User: The target is a PspA/IM30 family protein from Lentisphaerota.

Target sequence: MKSAFELAMERLGGNIRQYSDEQKEQLAEVDRLYESKIAQAKFAAADRLKKASNDSAQQEQIQNDLAVELRSLEEQRERKKEELRKQFNG

Starting minibinder: SRAFVRRLQRFLRSADSDAQYEFLVAVVRDFAATNDYSPEQAEIVIKRNEDFIRSTVRLINVALEDPDDDDRFERLANEFEDALREKFRAEFDQ

Predicted starting complex, target first:
Amino acid sequence: MKSAFELAMERLGGNIRQYSDEQKEQLAEVDRLYESKIAQAKFAAADRLKKASNDSAQQEQIQNDLAVELRSLEEQRERKKEELRKQFNG
Amino acid sequence: SRAFVRRLQRFLRSADSDAQYEFLVAVVRDFAATNDYSPEQAEIVIKRNEDFIRSTVRLINVALEDPDDDDRFERLANEFEDALREKFRAEFDQ
């Protein structure tokens, strides 16, 4: 009996976008850039939380601000990758 | 077989992480079809396990860094399918 991996590869092997090693590296560079930005945002929020000790309202605001910033960074990452994918096709 | 594992490695090596995610989603759908689950049930498992599928993409890329370790890649594939079996049972068979 074929595994689910075998069935998926037989069905989809020619239908999923494939990129050269260079193109994959360009996409991975975007991922690394935004992983760094996300880490910096988390570090800055941790420092702000430390300075807000004993103020639960301020701590909640800092966590909410971080969540908004992280969502924005993820959306930027996706936009940059989509721009690259369009260049690969053009 | 070992020839299949090598073909799968080459296919996944040429895909970026987003395409690898889409492939794993296809694996979930084929697992569901061959185990008598509906397409709707497959979509529920996919939606509820996006983080698990994403973490599997990361493990695939670690395994792809050593292209001569066919055993590691095969174990990862088997573990993913075993995890799917448990996830579908937990969701629908109890």

All structures and binding effects discussed here are computed, not measured. What does S14G in the binder do?

Advisor: S14G is expected to enhance affinity, and this variant becomes the current lead. The starting binder has no reliable placement on the target, whereas G14, at the end of helix 1, forms a backbone-to-backbone hydrogen bond with target Y19. Glycine's flexibility may let the chain adopt the shape this bond needs.

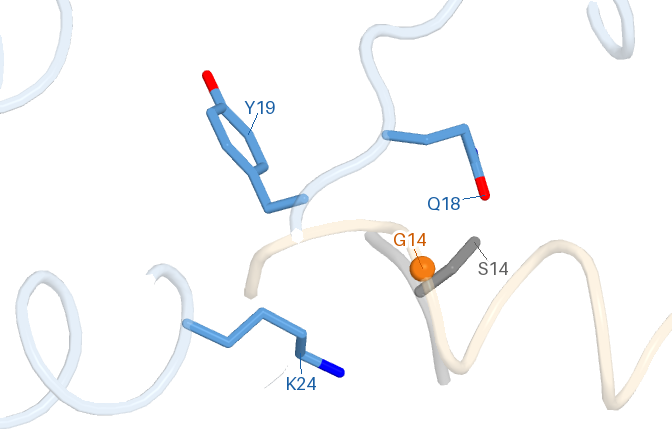
S14G is shown with the old residue in gray, the new in orange, and target Q18, Y19 and K24 in blue. Only one of the repeated predictions is pictured each time, with dashes for its possible hydrogen bonds; the text counts only contacts that most of the models share.

User: What about V28A?

Advisor: V28A leaves predicted affinity about the same, so the lead keeps valine. Neither residue at this helix 2 position touches the target consistently.

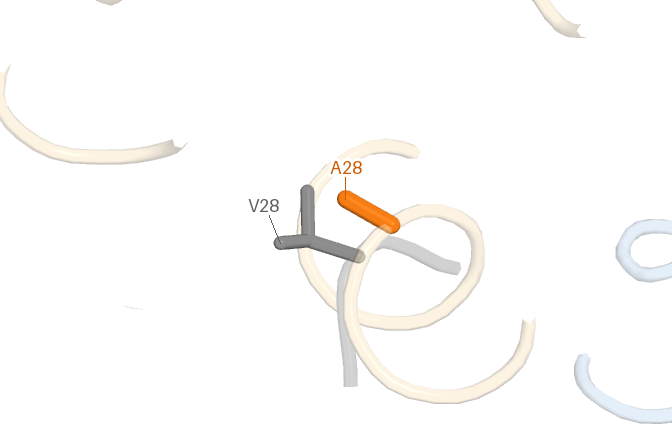
V28A is shown with no target residue close enough to draw.

User: And F4K, G14E and E81Q together?

Advisor: This combination is expected to reduce affinity sharply and is dropped. In the lead, F4 rests against target F5, E6 and M9, while G14 and helix 4's E81 hydrogen-bond to the backbones of target Y19 and A4, respectively. The variant cannot be placed reliably. Losing an aromatic ring or glycine's flexibility could matter, but no single mutation can be blamed.

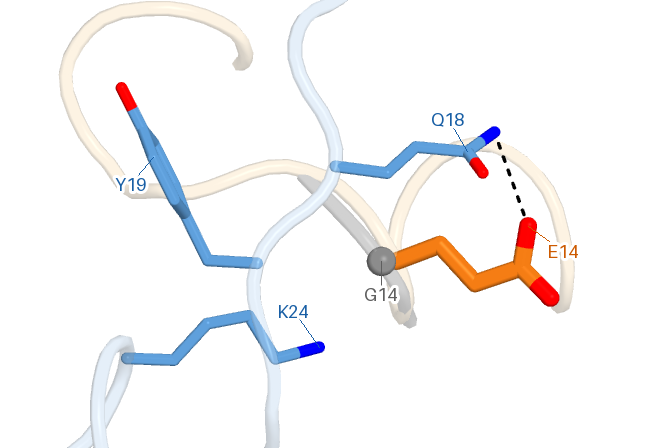
G14E appears with target Q18, Y19 and K24.

User: How does D30N fare?

Advisor: No real change in affinity is expected from D30N, and the lead stands. On helix 2, D30 touches target A4 and L7, hydrogen-bonds to A8's backbone and forms a salt bridge with R11. Asparagine keeps the packing and hydrogen-bonds to R11, suggesting the charge is dispensable.

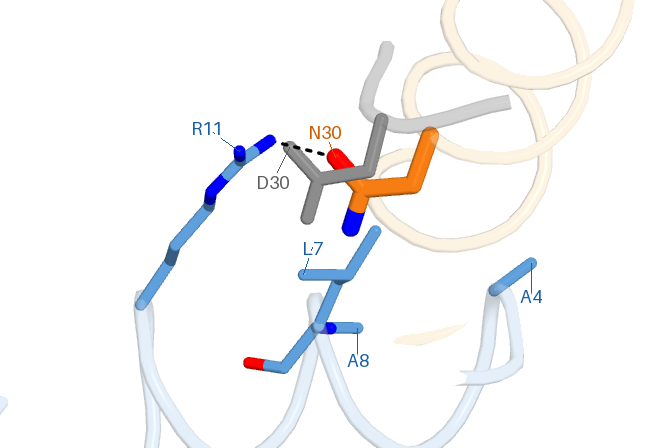
D30N is drawn beside target A4, L7, A8 and R11.

User: What does L8Y do?

Advisor: With L8Y, predicted affinity holds steady, so leucine stays. L8 in helix 1 contacts target F5. Tyrosine also reaches target E6 and M9 and hydrogen-bonds to E6's backbone, but binder F4 loses its hold on F5 and M9, possibly cancelling the gain.

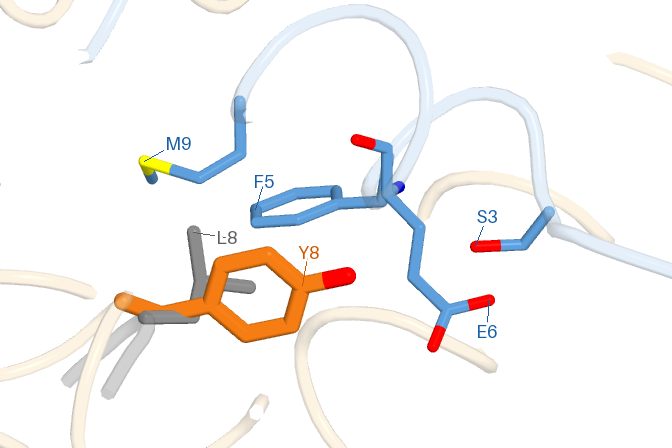
L8Y appears with target S3, F5, E6 and M9.

User: And D16S?

Advisor: D16S is expected to reduce affinity greatly and is discarded. From the loop between helices 1 and 2, D16 lies against target Y19 and L27 and pairs with R85. Serine yields no dependable binding arrangement, perhaps because it is too short and lacks the charge.

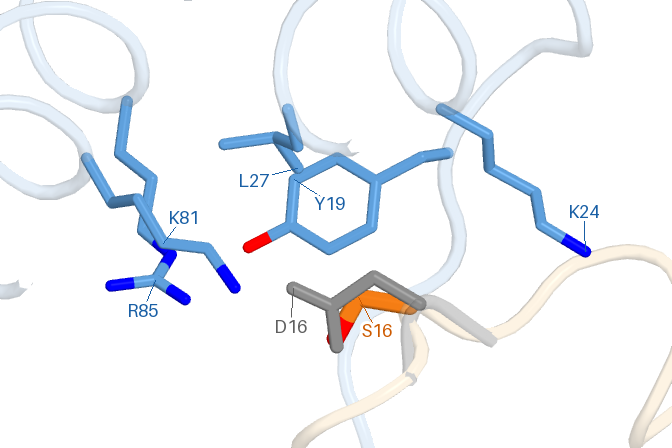
D16S is laid onto the earlier design's pose, beside target Y19, K24, L27, K81 and R85.

User: What about A19D?

Advisor: A19D is expected to enhance affinity greatly, and joins S14G in the current lead. On helix 2, alanine only grazes target I16, whereas aspartate packs against it, as binder F23 now does too. Binder D18 is no longer near the like-charged target E78, although binder D16 now sits near target D31. Closer packing around I16 may help, but these contacts do not fully explain so large a gain.

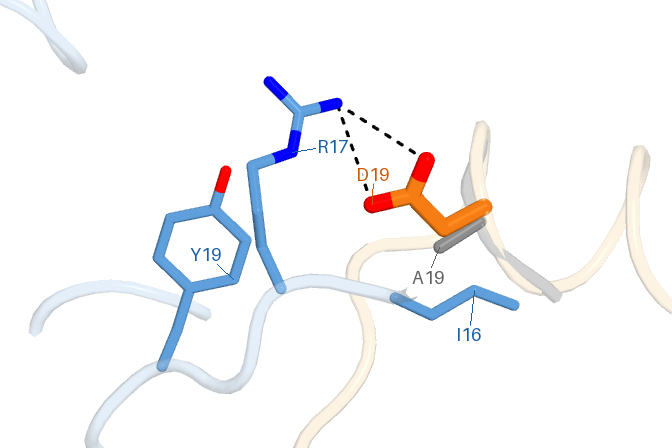
A19D is shown with target I16, R17 and Y19.

User: What happens with D16G, F23M and V27I?

Advisor: Together they are expected to reduce affinity severely, so the lead is unchanged. Its D16 forms salt bridges with target K81 and R85. On helix 2, F23 nestles among target F5, A8, M9 and I16, and V27 meets target A4 and F5. The variant has no trustworthy placement. Both charge pairing and hydrophobic fit may suffer, but their contributions cannot be separated.

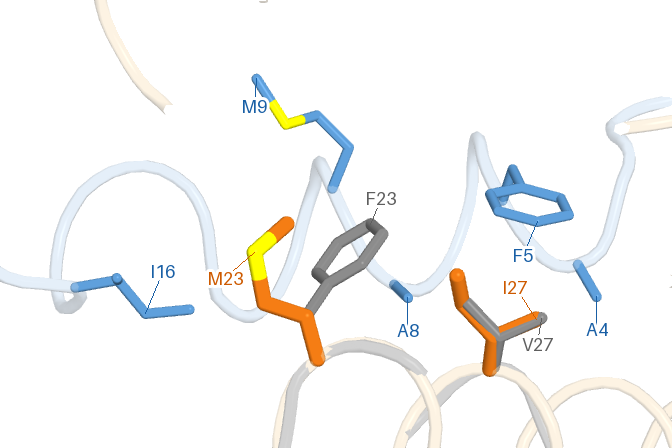
F23M and V27I are laid onto the earlier design's pose, with target A4, F5, A8, M9 and I16.

User: And E81Q alone?

Advisor: E81Q makes little predicted difference and is not kept. In this lead, glutamate only brushes target S3, A4 and F5, while glutamine leans on F5. This points toward F4K or G14E in the earlier triple variant, though the lead has changed since.

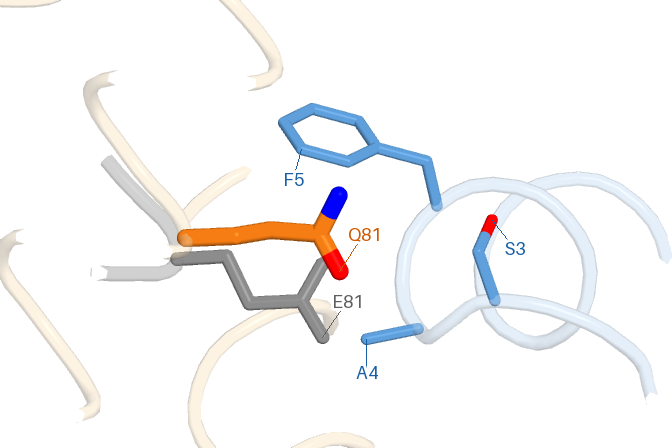
E81Q appears beside target S3, A4 and F5.

User: How does D18E fare?

Advisor: D18E is expected to reduce affinity steeply, so aspartate stays. Early in helix 2, D18 forms salt bridges with target R77 and K81, despite the nearby target D31. Glutamate loses both bridges and scarcely contacts K81. Since the charge is unchanged, side-chain geometry seems to matter.

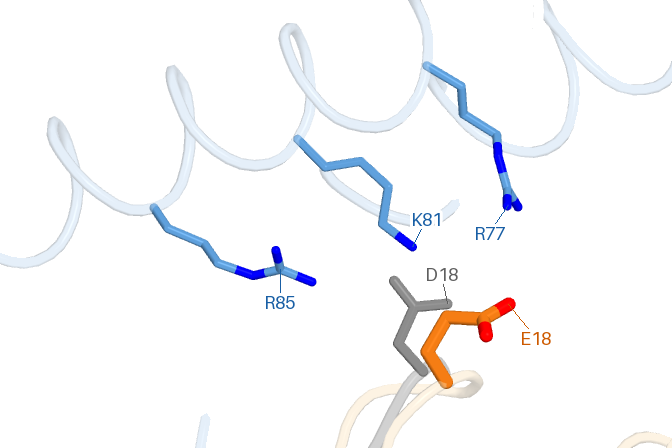
D18E is drawn with target R77, K81 and R85.

User: And D18W?

Advisor: A large reduction in affinity is also expected for D18W, which is set aside. Tryptophan trades the salt bridges for glancing contact with target E74, R77, E78 and K81. Both substitutions fit a preference for a short, acidic side chain.

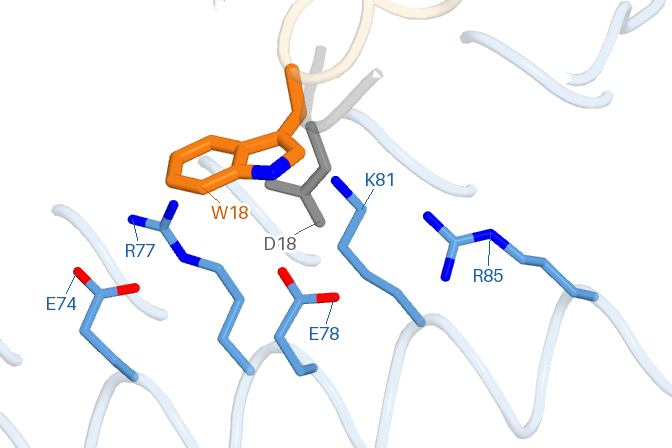
D18W appears with target E74, R77, E78, K81 and R85.

User: What about F11V, D30A and A77Q?

Advisor: This trio is expected to enhance affinity, and all three enter the current lead. In helix 1, V11 keeps phenylalanine's contacts with target M9 and I16 and its backbone hydrogen bond to Q18, but loses G13. Binder A30 still touches target A4 and L7, without the bonds to A8 and R11. In helix 4, Q77 rests on target F5, as alanine does.

Elsewhere, binder L8 shifts from target F5 to M9, binder V27 gains target A8, and binder E81 gains target F5. Binder R13 loses a salt bridge with target D21, and binder D19 stops packing against target I16. Smaller side chains at 11 and 30 may let the hydrophobic face settle better, but no mutation can be credited alone.

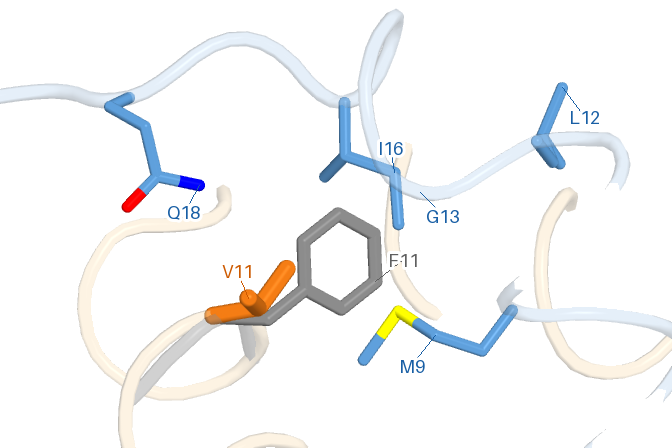
F11V is shown with target M9, L12, G13, I16 and Q18.

User: What does T34S do?

Advisor: Affinity is expected to stay level with T34S, so threonine remains. Either residue on helix 2 only skims target L7.

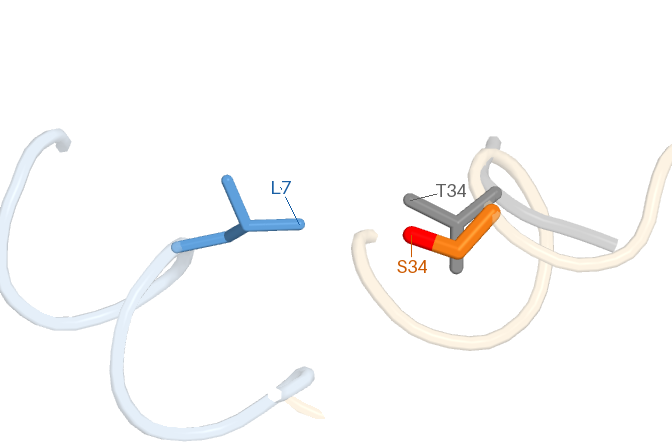
T34S appears beside target L7.

User: And D16W?

Advisor: D16W is expected to reduce affinity markedly and is rejected. Tryptophan lies against target R17, Q18 and Y19 and makes a backbone hydrogen bond with R17, but gives up aspartate's contact with L27 and its salt bridges to K81 and R85. Hydrogen bonds from binder A15 and S17 to target K24 and D31 also vanish, suggesting that the bulky ring displaces the loop.

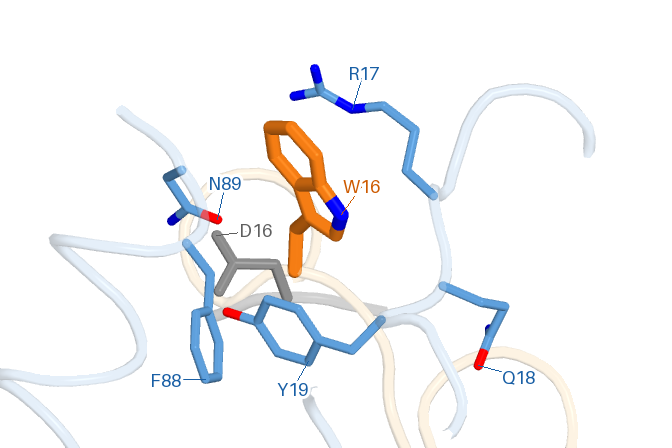
D16W is shown with the old binder laid onto the new pose, near target R17, Q18, Y19, F88 and N89.

User: How about I60L?

Advisor: Predicted affinity hardly moves with I60L, and the lead stands. Neither residue on helix 3 keeps contact with the target. Binder R13 regains its salt bridge with target D21, while binder L8 loses target M9.

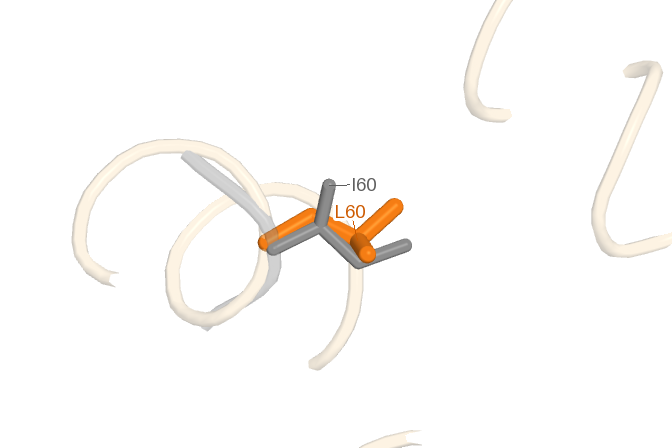
I60L is shown with no target residue near enough to draw.

User: And A63V?

Advisor: A63V is expected to leave affinity essentially unchanged and is not adopted. Also on helix 3, this position makes no lasting target contact with either side chain.

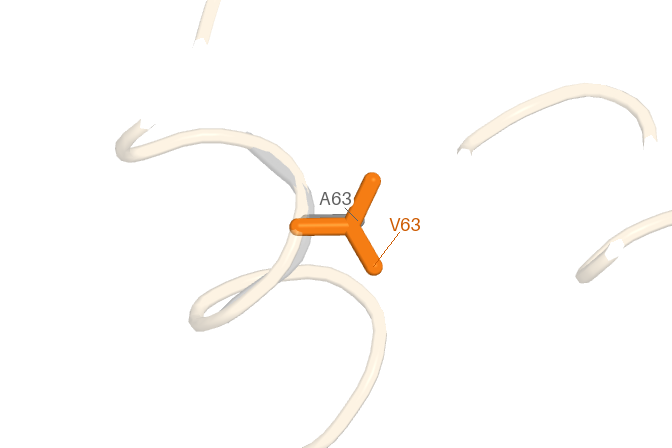
A63V appears with no target residue within drawing range.

User: Which design is best overall, and what does this target want?

Advisor: The best carries F11V, S14G, A19D, D30A and A77Q. It has a confidently modelled interface and is expected to bind far more strongly than the starting design.

Final sequence: SRAFVRRLQRVLRGADSDDQYEFLVAVVRAFAATNDYSPEQAEIVIKRNEDFIRSTVRLINVALEDPDDDDRFERLQNEFEDALREKFRAEFDQ

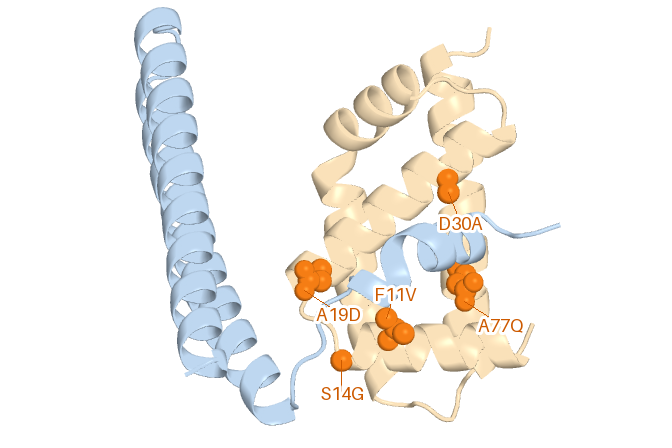
The final complex shows the target in pale blue, the binder in pale orange, and side chains that differ from the start as orange spheres.

The predictions favor a largely hydrophobic face against the target's N-terminal helix and I16. Binder F23 spans target F5, A8, M9 and I16, supported by aromatic F4 and F80 and aliphatic L8, V11, L24, A26 and V27. Alanine suffices at binder position 30.

They also favor glycine at binder position 14, bonded to the backbone of target Y19, followed by an acidic stretch. Binder D16 pairs with target K81 and R85, binder D18 with those two and R77, and binder D19 with target R17, while binder S17 hydrogen-bonds to target D31.

The predictions argue against neutral or bulky replacements for binder D16 and D18, and even against glutamate at 18. Changes to binder F4, G14, F23 and V27 warrant caution, though that evidence comes only from combined mutations. The single mutations at binder positions 28, 34, 60 and 63, at or beyond the interface's edge, offer no expected gain.